Substitutions in a minibinder against the BTB domain of mimivirus R842

A glutamate on one of the target's helices sets a negative charge beside a hydrophobic patch of phenylalanine, isoleucine and cysteine side chains. This site lies on the BTB domain of the putative BTB/POZ domain-containing protein R842 from Acanthamoeba polyphaga mimivirus, and the binder is an 87-residue helical minibinder. All structures and binding effects described here are computed by a model rather than measured.

Target sequence: SDVKLILKDNNKELSLNLHKIVLFTHCKFFQAMFVGFEESTKKEVVLNVQNVDICRDIIKEFYGFKSPSVT

Starting design: MSIKELLDILDNFEKLWDGLRDELVNLLGDNGPEVDKLLNIIADQKAKAEAVGAAQGSKKEIARAAANAHRAIQAQLAKIFTLLVKN

Co-folded model of the target and the binder:
């Protein structure tokens, strides 16, 4: 892990230990963020979002969540 | 990967995001149609995978269908993620 992403909404906060290369590769929002001079050196990023749980679920898909073929 | 495994993966994606549809549409407001685009992409990729199975597609054809599905779904999810960030 090379970045700690803190997701905040009106109800809760969630901390995720992630990898810039994964975020950069899959999402233009993070591509734009990490090419910024100051952001490229940060180890912690706070992001205000509309729903923490949904955003977490989207980020999990960037990691190639492959086959929970059954729950 | 087998065609059955690919179809199970896509069915699970569809169930997950369809279950979140109303909440996502509410959160996105004027951008609500982007959620229906996601669901349409998943349905389209399911149909393409079914066609590969019906044609008795090779391992290479199944792998390509899986890669195309993953790419298309992730691209739309990344767009929705961007819309969920507050400015």
């Amino acid at each position: 892990s090379d970045v700690k992403l803190i997701l905040k909404d009106n109800n809760k906060e969630l901390s995720l230990n992630l990898h810039k290369i994964v975020l950069f590769t899959h999402c233009k929002f993070f591509q734009a963020m990490f090419v910024g001079f100051e952001e490229s050196t940060k180890k912690e990023v706070v992001l205000n979002v509309q729903n923490v749980d949904i955003c977490r679920d989207i980020i999990k898909e960037f990691y190639g969540f492959k086959s929970p073929s059954v729950t | 990967m087998s065609i059955k495994e690919l179809l199970d993966i896509l069915d699970n994606f569809e169930k997950l995001w369809d279950g979140l549809r109303d909440e996502l549409v509410n959160l996105l407001g004027d951008n609500g149609p982007e959620v229906d685009k996601l669901l349409n992409i998943i349905a389209d990729q399911k149909a393409k995978a079914e066609a590969v199975g019906a044609a008795q597609g090779s391992k290479k054809e199944i792998a390509r269908a899986a890669a195309n599905a993953h790419r298309a779904i992730q691209a739309q999810l990344a767009k929705i993620f961007t819309l969920l960030v507050k400015n």

The starting binder meets the target mainly through its first and third helices. Helix 1 runs past target Asn51, Ile54, Asp57, Ile58 and the glutamate, Glu61. Helix 3 covers the hydrophobic patch, and the binder's tail follows the target from Asn48 to Gln50. Each candidate makes one substitution in the working design, the best sequence up to that point, and is compared with it.

The first candidate, Q56G, is predicted to leave binding about the same. Binder Gln56 sits in a loop and has no lasting contact with the target, and neither does the glycine that replaces it. Binder Phe13 picks up a contact with target Phe65 in this model, without evident benefit. The starting sequence remains the working design.

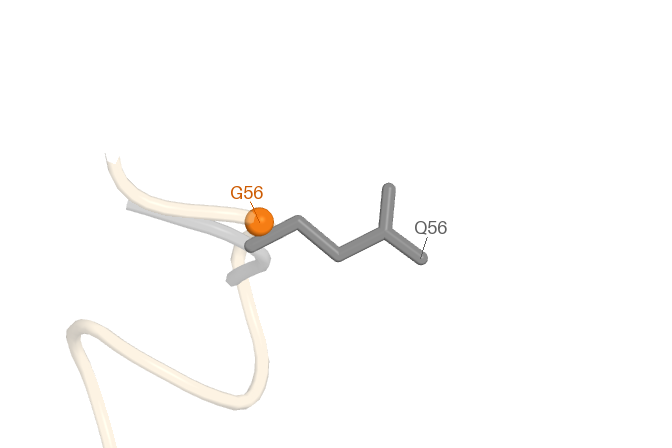
The Q56G site, with the old side chain in gray and the new one in orange; target residues, blue in the close-ups, are too distant to be drawn here. In every panel, a dashed line is a polar contact in that particular model; only those that persist from model to model count as bonds in the text.

L77M, in helix 3, is predicted to weaken binding. Binder Leu77 rests against target Ile58 and Glu61, whereas methionine keeps only the Glu61 contact. A new contact between binder Leu84 and target Ile54 does not make up the difference. The branched leucine probably fits against Ile58 better than a longer, more flexible chain does, and it is retained.

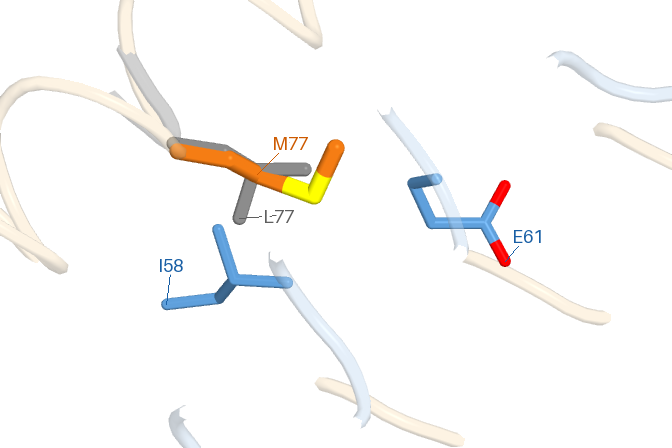
L77M with target Ile58 and Glu61.

With L77Y at the same position, the design is far less likely to bind, by the model. The tyrosine variant has no reliable placement on the target, so its contacts cannot be described. One plausible reading is that a rigid ring overfills the space leucine occupies beside target Ile58 and Glu61. Both variants suggest that shape matters here as well as hydrophobicity, and Leu77 stays.

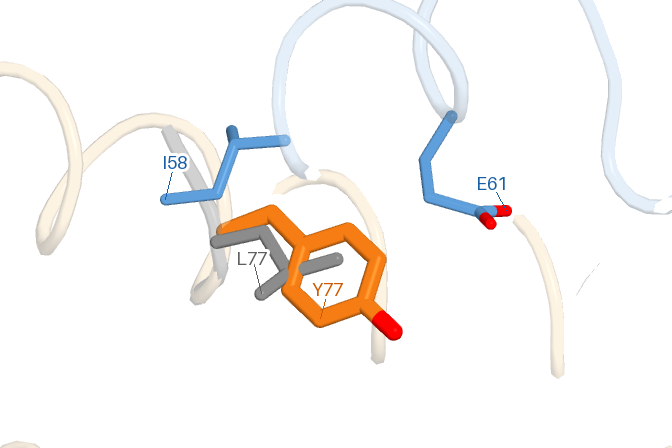
L77Y beside target Ile58 and Glu61.

E23P, in helix 1, is predicted to be harmful. Binder Glu23 forms a hydrogen bond with target Asn51 and lies against Ile54, and proline maintains neither interaction. Proline also lacks the backbone NH that a helix uses for its own hydrogen bonds, so local strain may add to the cost of the lost contacts. The substitution is not kept.

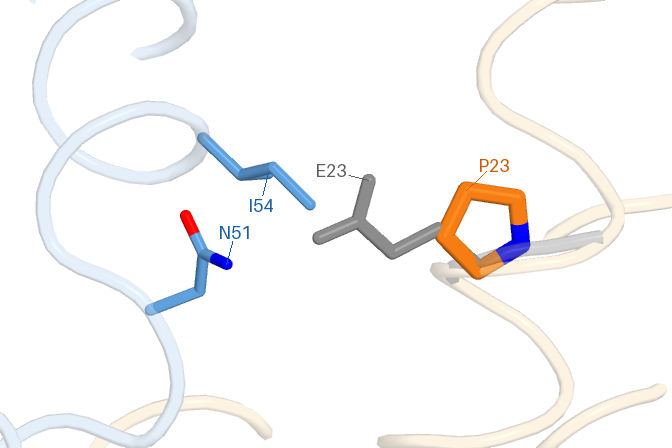
E23P with target Asn51 and Ile54.

F81Y is predicted to weaken binding sharply. Binder Phe81 projects from helix 3 into a pocket lined by target Phe30, Leu47, Cys55, Ile58 and Ile59. With tyrosine there, the model settles on no dependable bound arrangement. The two side chains differ only by a hydroxyl, which suggests that the pocket lacks either room at the tip of the ring or a hydrogen-bond partner to offset burying a polar group there. The working design keeps Phe81.

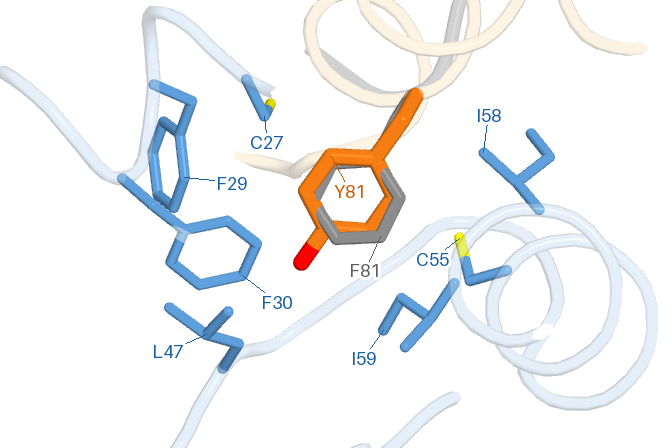
F81Y among target Cys27, Phe29, Phe30, Leu47, Cys55, Ile58 and Ile59.

The A78F candidate is much less likely to bind, according to the model. Binder Ala78, one turn of helix 3 before Phe81, touches target Cys27 and Phe62, and phenylalanine touches the same residues. The contacts alone therefore do not explain the loss. The helix probably passes so close to the target here that a methyl group fills the gap and a ring wedges the surfaces apart. Alanine is retained.

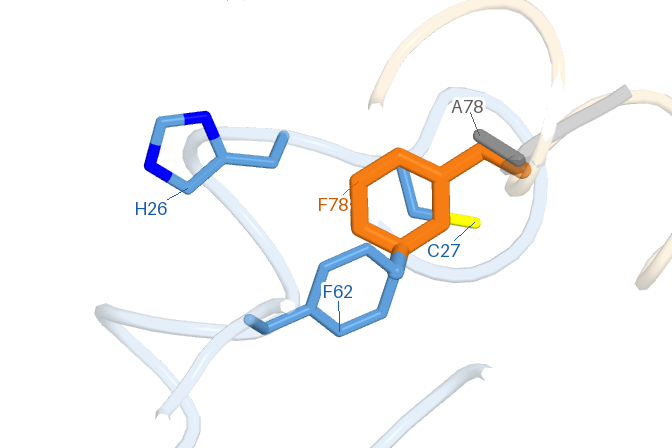
A78F with target His26, Cys27 and Phe62.

Q74Y, a further turn back along helix 3, lowers the modelled likelihood of binding. Binder Gln74 lies against target His26 and forms a hydrogen bond with the backbone of Glu61. Tyrosine preserves both interactions and adds packing against target Glu61 and Phe62. A broader footprint is thus no guarantee of a better design, and the ring may be too bulky to sit comfortably at this spot. The working design is unchanged.

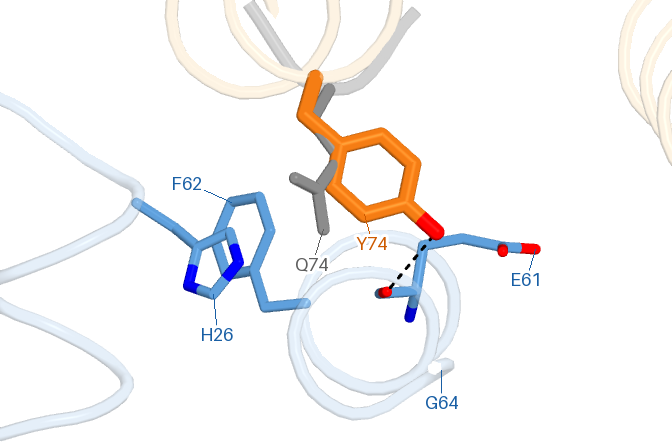
Q74Y with target His26, Glu61, Phe62 and Gly64.

Q74T is predicted to strengthen binding. In this model threonine gives up the glutamine's contact with target His26 and its hydrogen bond to the Glu61 backbone, and instead nestles against Glu61 and Phe62. Binder Phe13 also reaches target Phe65. Since tyrosine touches Glu61 and Phe62 too and fares worse, the advantage probably comes from making those contacts with a compact side chain that lets helix 3 sit close. Thr74 enters the working design.

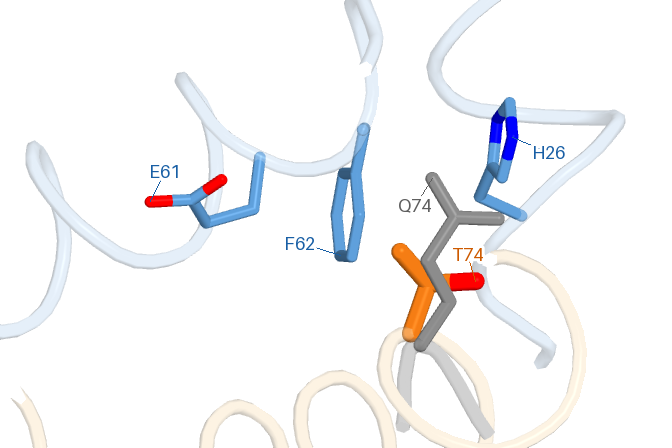
Q74T with target His26, Glu61 and Phe62.

F13K, in helix 1, makes the design more likely to bind, by the model. Binder Phe13 leans on target Glu61 and Phe65. Lysine loses the Phe65 contact but still lies along Glu61 and now forms a salt bridge with it, supplying an opposite charge that phenylalanine cannot offer.

The surrounding contacts adjust as well. Binder Trp17 gains a hydrogen bond to target Glu61, and binder Met1 meets target Phe65. Binder His70 trades its hydrogen bond to the Glu61 backbone and its contact with target Gly64 for a hydrogen bond to target His26. Charge pairing is the simplest explanation for the gain, although these adjustments may contribute. Lys13 is carried forward with Thr74.

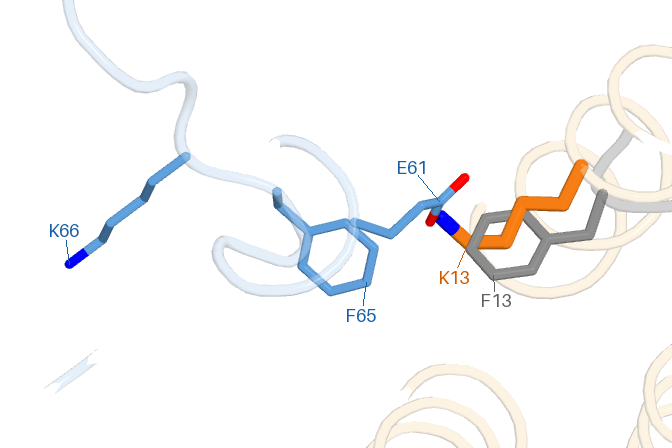
F13K with target Glu61, Phe65 and Lys66.

L84H, at the end of helix 3, is predicted to be very harmful. Binder Leu84 sits against target Gln50 and Cys55 and shares a main-chain hydrogen bond with Gln50. Histidine keeps that bond and touches target Ile54 and Cys55, but the binder as a whole moves. Binder Met1 and Ile9 leave target Phe65, and Lys13 no longer lies along Glu61. Instead, binder Ile3 meets target Asp57 and Glu61, and binder Leu28 meets target Ile58. The flat, polar imidazole seems a poor substitute for leucine next to Cys55, with effects that spread across the interface. Leu84 stays.

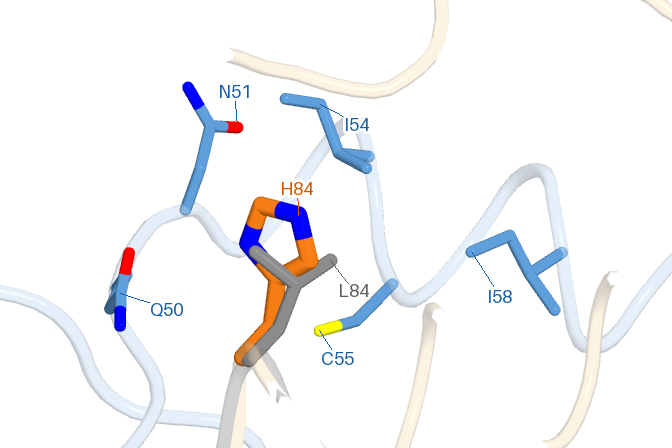
L84H with target Gln50, Asn51, Ile54, Cys55 and Ile58.

At the neighboring position, L83Y is predicted to be harmless but brings no gain. Binder Leu83 engages target Gln50 through a backbone hydrogen bond, which tyrosine also makes, so the side chain appears to matter little. Binder Leu84 stops packing against Gln50 at no apparent cost. The working design keeps Leu83.

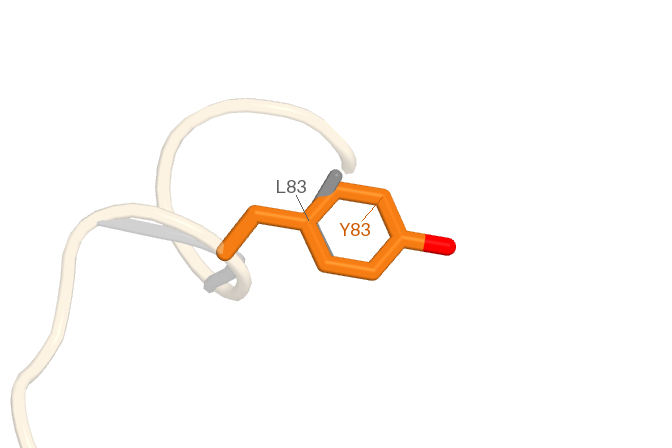
The L83Y site, with no target residue near enough to be drawn.

M1S leaves the modelled likelihood of binding essentially unchanged. Met1, in the loop at the binder's amino terminus, touches target Phe65, while the short, polar serine has no consistent partner. That contact therefore seems to contribute little, as might be expected at a flexible chain end. The substitution is not adopted.

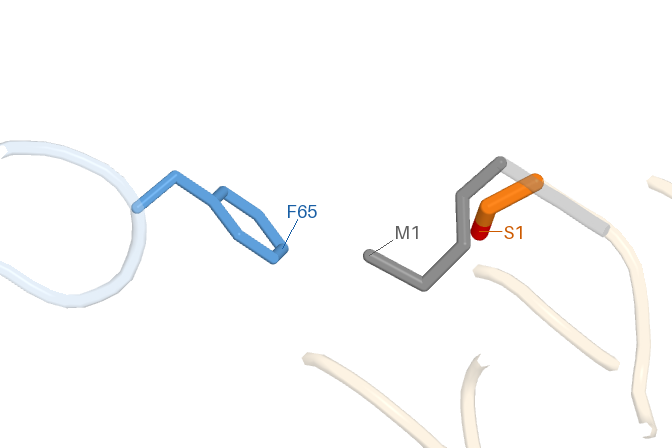
M1S with target Phe65.

F81W is predicted to be neutral. Tryptophan keeps the phenylalanine's contacts with target Phe30, Leu47, Cys55, Ile58 and Ile59 and extends to Cys27 and Phe29. Elsewhere, binder Met1 leaves target Phe65, binder Leu84 no longer packs against Gln50, and binder Lys86 loses its hydrogen bond to target Asn10, so gains and losses may cancel. Because the pocket accepts this larger ring system, the tyrosine result more likely reflects the placement of its hydroxyl than overall size. Phe81 remains in the working design.

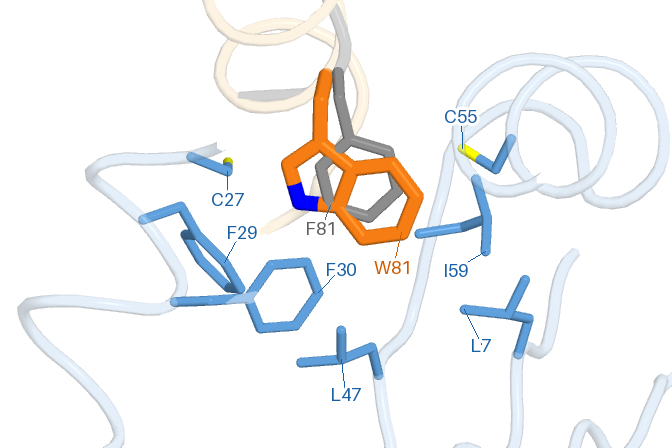
F81W among target Leu7, Cys27, Phe29, Phe30, Leu47, Cys55 and Ile59.

For A78L, the model predicts a large weakening of binding. Leucine touches target Cys27 and Phe62 just as alanine does, but contacts on either side are lost: binder Thr74 parts from target Glu61, and binder Val85 from target Phe29. This pattern is consistent with a larger side chain propping helix 3 away from the surface. An aromatic and an aliphatic replacement both fare badly, which points to volume as the problem. Ala78 is kept.

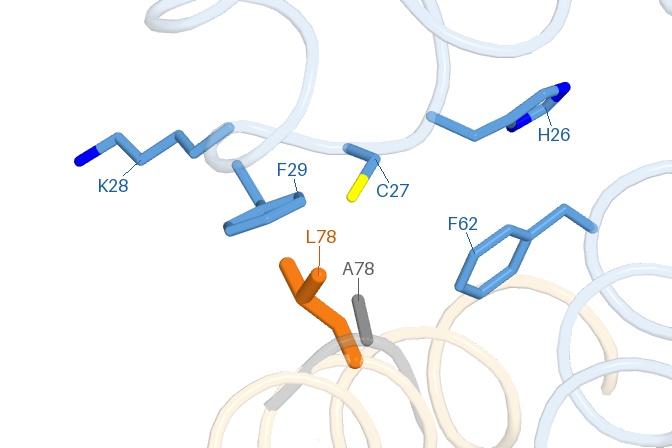
A78L with target His26, Cys27, Lys28, Phe29 and Phe62.

The L27Y candidate is about as likely to bind as the working design, by the model. Binder Leu27, in helix 1, touches only target Asn51. Tyrosine spreads over target Gln50, Asn51 and Ile54, with a hydrogen bond to Asn51 and a backbone-mediated one to Gln50. Meanwhile binder Leu83 loses its own backbone bond to Gln50. That exchange, together with competition from water at the edge of the site, may explain why the added interactions bring no benefit. Leu27 is retained.

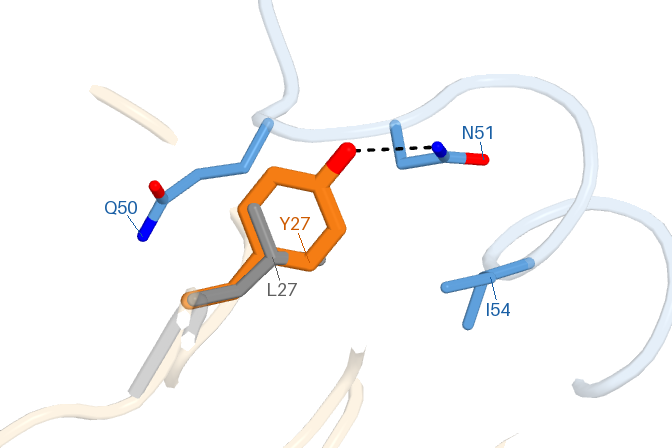
L27Y with target Gln50, Asn51 and Ile54.

I80V, in helix 3, is predicted neither to strengthen nor to weaken binding. Binder Ile80 only grazes target Ile58, whereas valine, although smaller, makes a steadier contact with it. The packing of binder Leu84 against target Gln50 is lost. Either beta-branched hydrophobic residue appears adequate on this flank of the helix, and the working design keeps isoleucine.

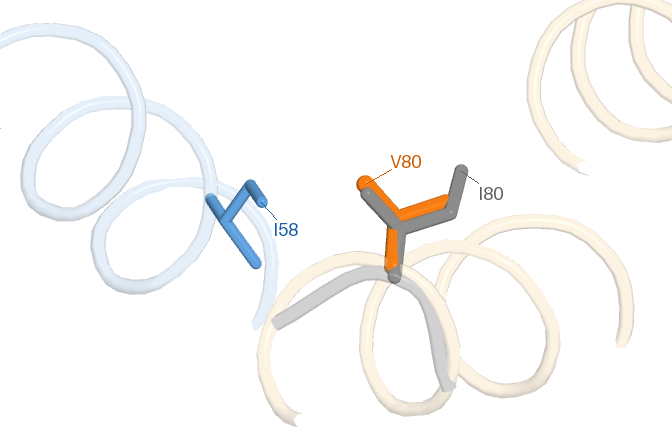
I80V with target Ile58.

V85R makes binding less likely in the model. Binder Val85, in the loop after helix 3, rests on target Phe29. Arginine still reaches that ring, but binder Met1 loses target Phe65 and binder Leu84 loses its packing against Gln50. Those contacts also disappear in neutral candidates, so they are unlikely to account for the result. More probably, a long, charged side chain suits the hydrophobic rim of the pocket less well than valine does. The substitution is not kept.

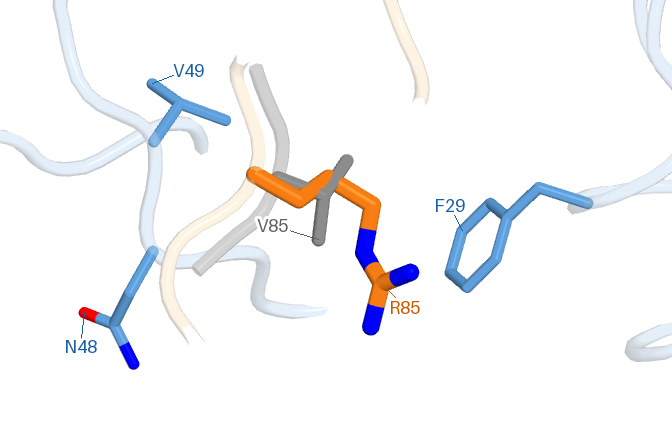
V85R with target Phe29, Asn48 and Val49.

The best design of the series carries Q74T and F13K. By the model it is far more likely to bind than the starting design, and its interface is predicted with confidence.

Final design: MSIKELLDILDNKEKLWDGLRDELVNLLGDNGPEVDKLLNIIADQKAKAEAVGAAQGSKKEIARAAANAHRAITAQLAKIFTLLVKN

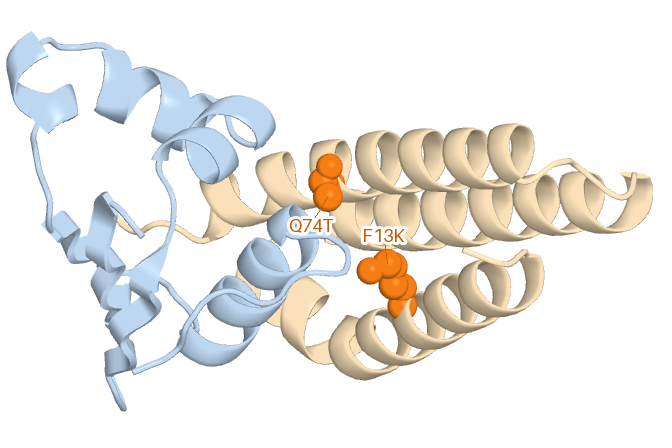
The final complex, with the target in pale blue, the binder in pale orange and the side chains that differ from the start, Lys13 and Thr74, as orange spheres.

Against this target, the predictions favor a helix that lies close to the hydrophobic patch, with side chains sized to fit it. Binder position 81 calls for a largely nonpolar aromatic, phenylalanine or tryptophan, in the pocket formed by target Phe30, Leu47, Cys55, Ile58 and Ile59. Around it, the preferred residues among those tried are leucine at 77 against target Ile58, leucine at 84 against Cys55 and valine at 85 against Phe29. Where the helix passes target Phe62, small residues do best: alanine at 78 and threonine at 74.

On helix 1, the predictions favor polar partners for the target's polar groups. Binder Lys13 pairs with target Glu61, alongside a hydrogen bond from Trp17, and binder Glu23 bonds to target Asn51. Binder positions 1, 27, 56, 80 and 83 tolerate the substitutions tried without gaining from them. The changes to avoid, by the model, are bulk at 78, tyrosine at 74, 77 or 81, methionine at 77, histidine at 84, arginine at 85 and proline at 23.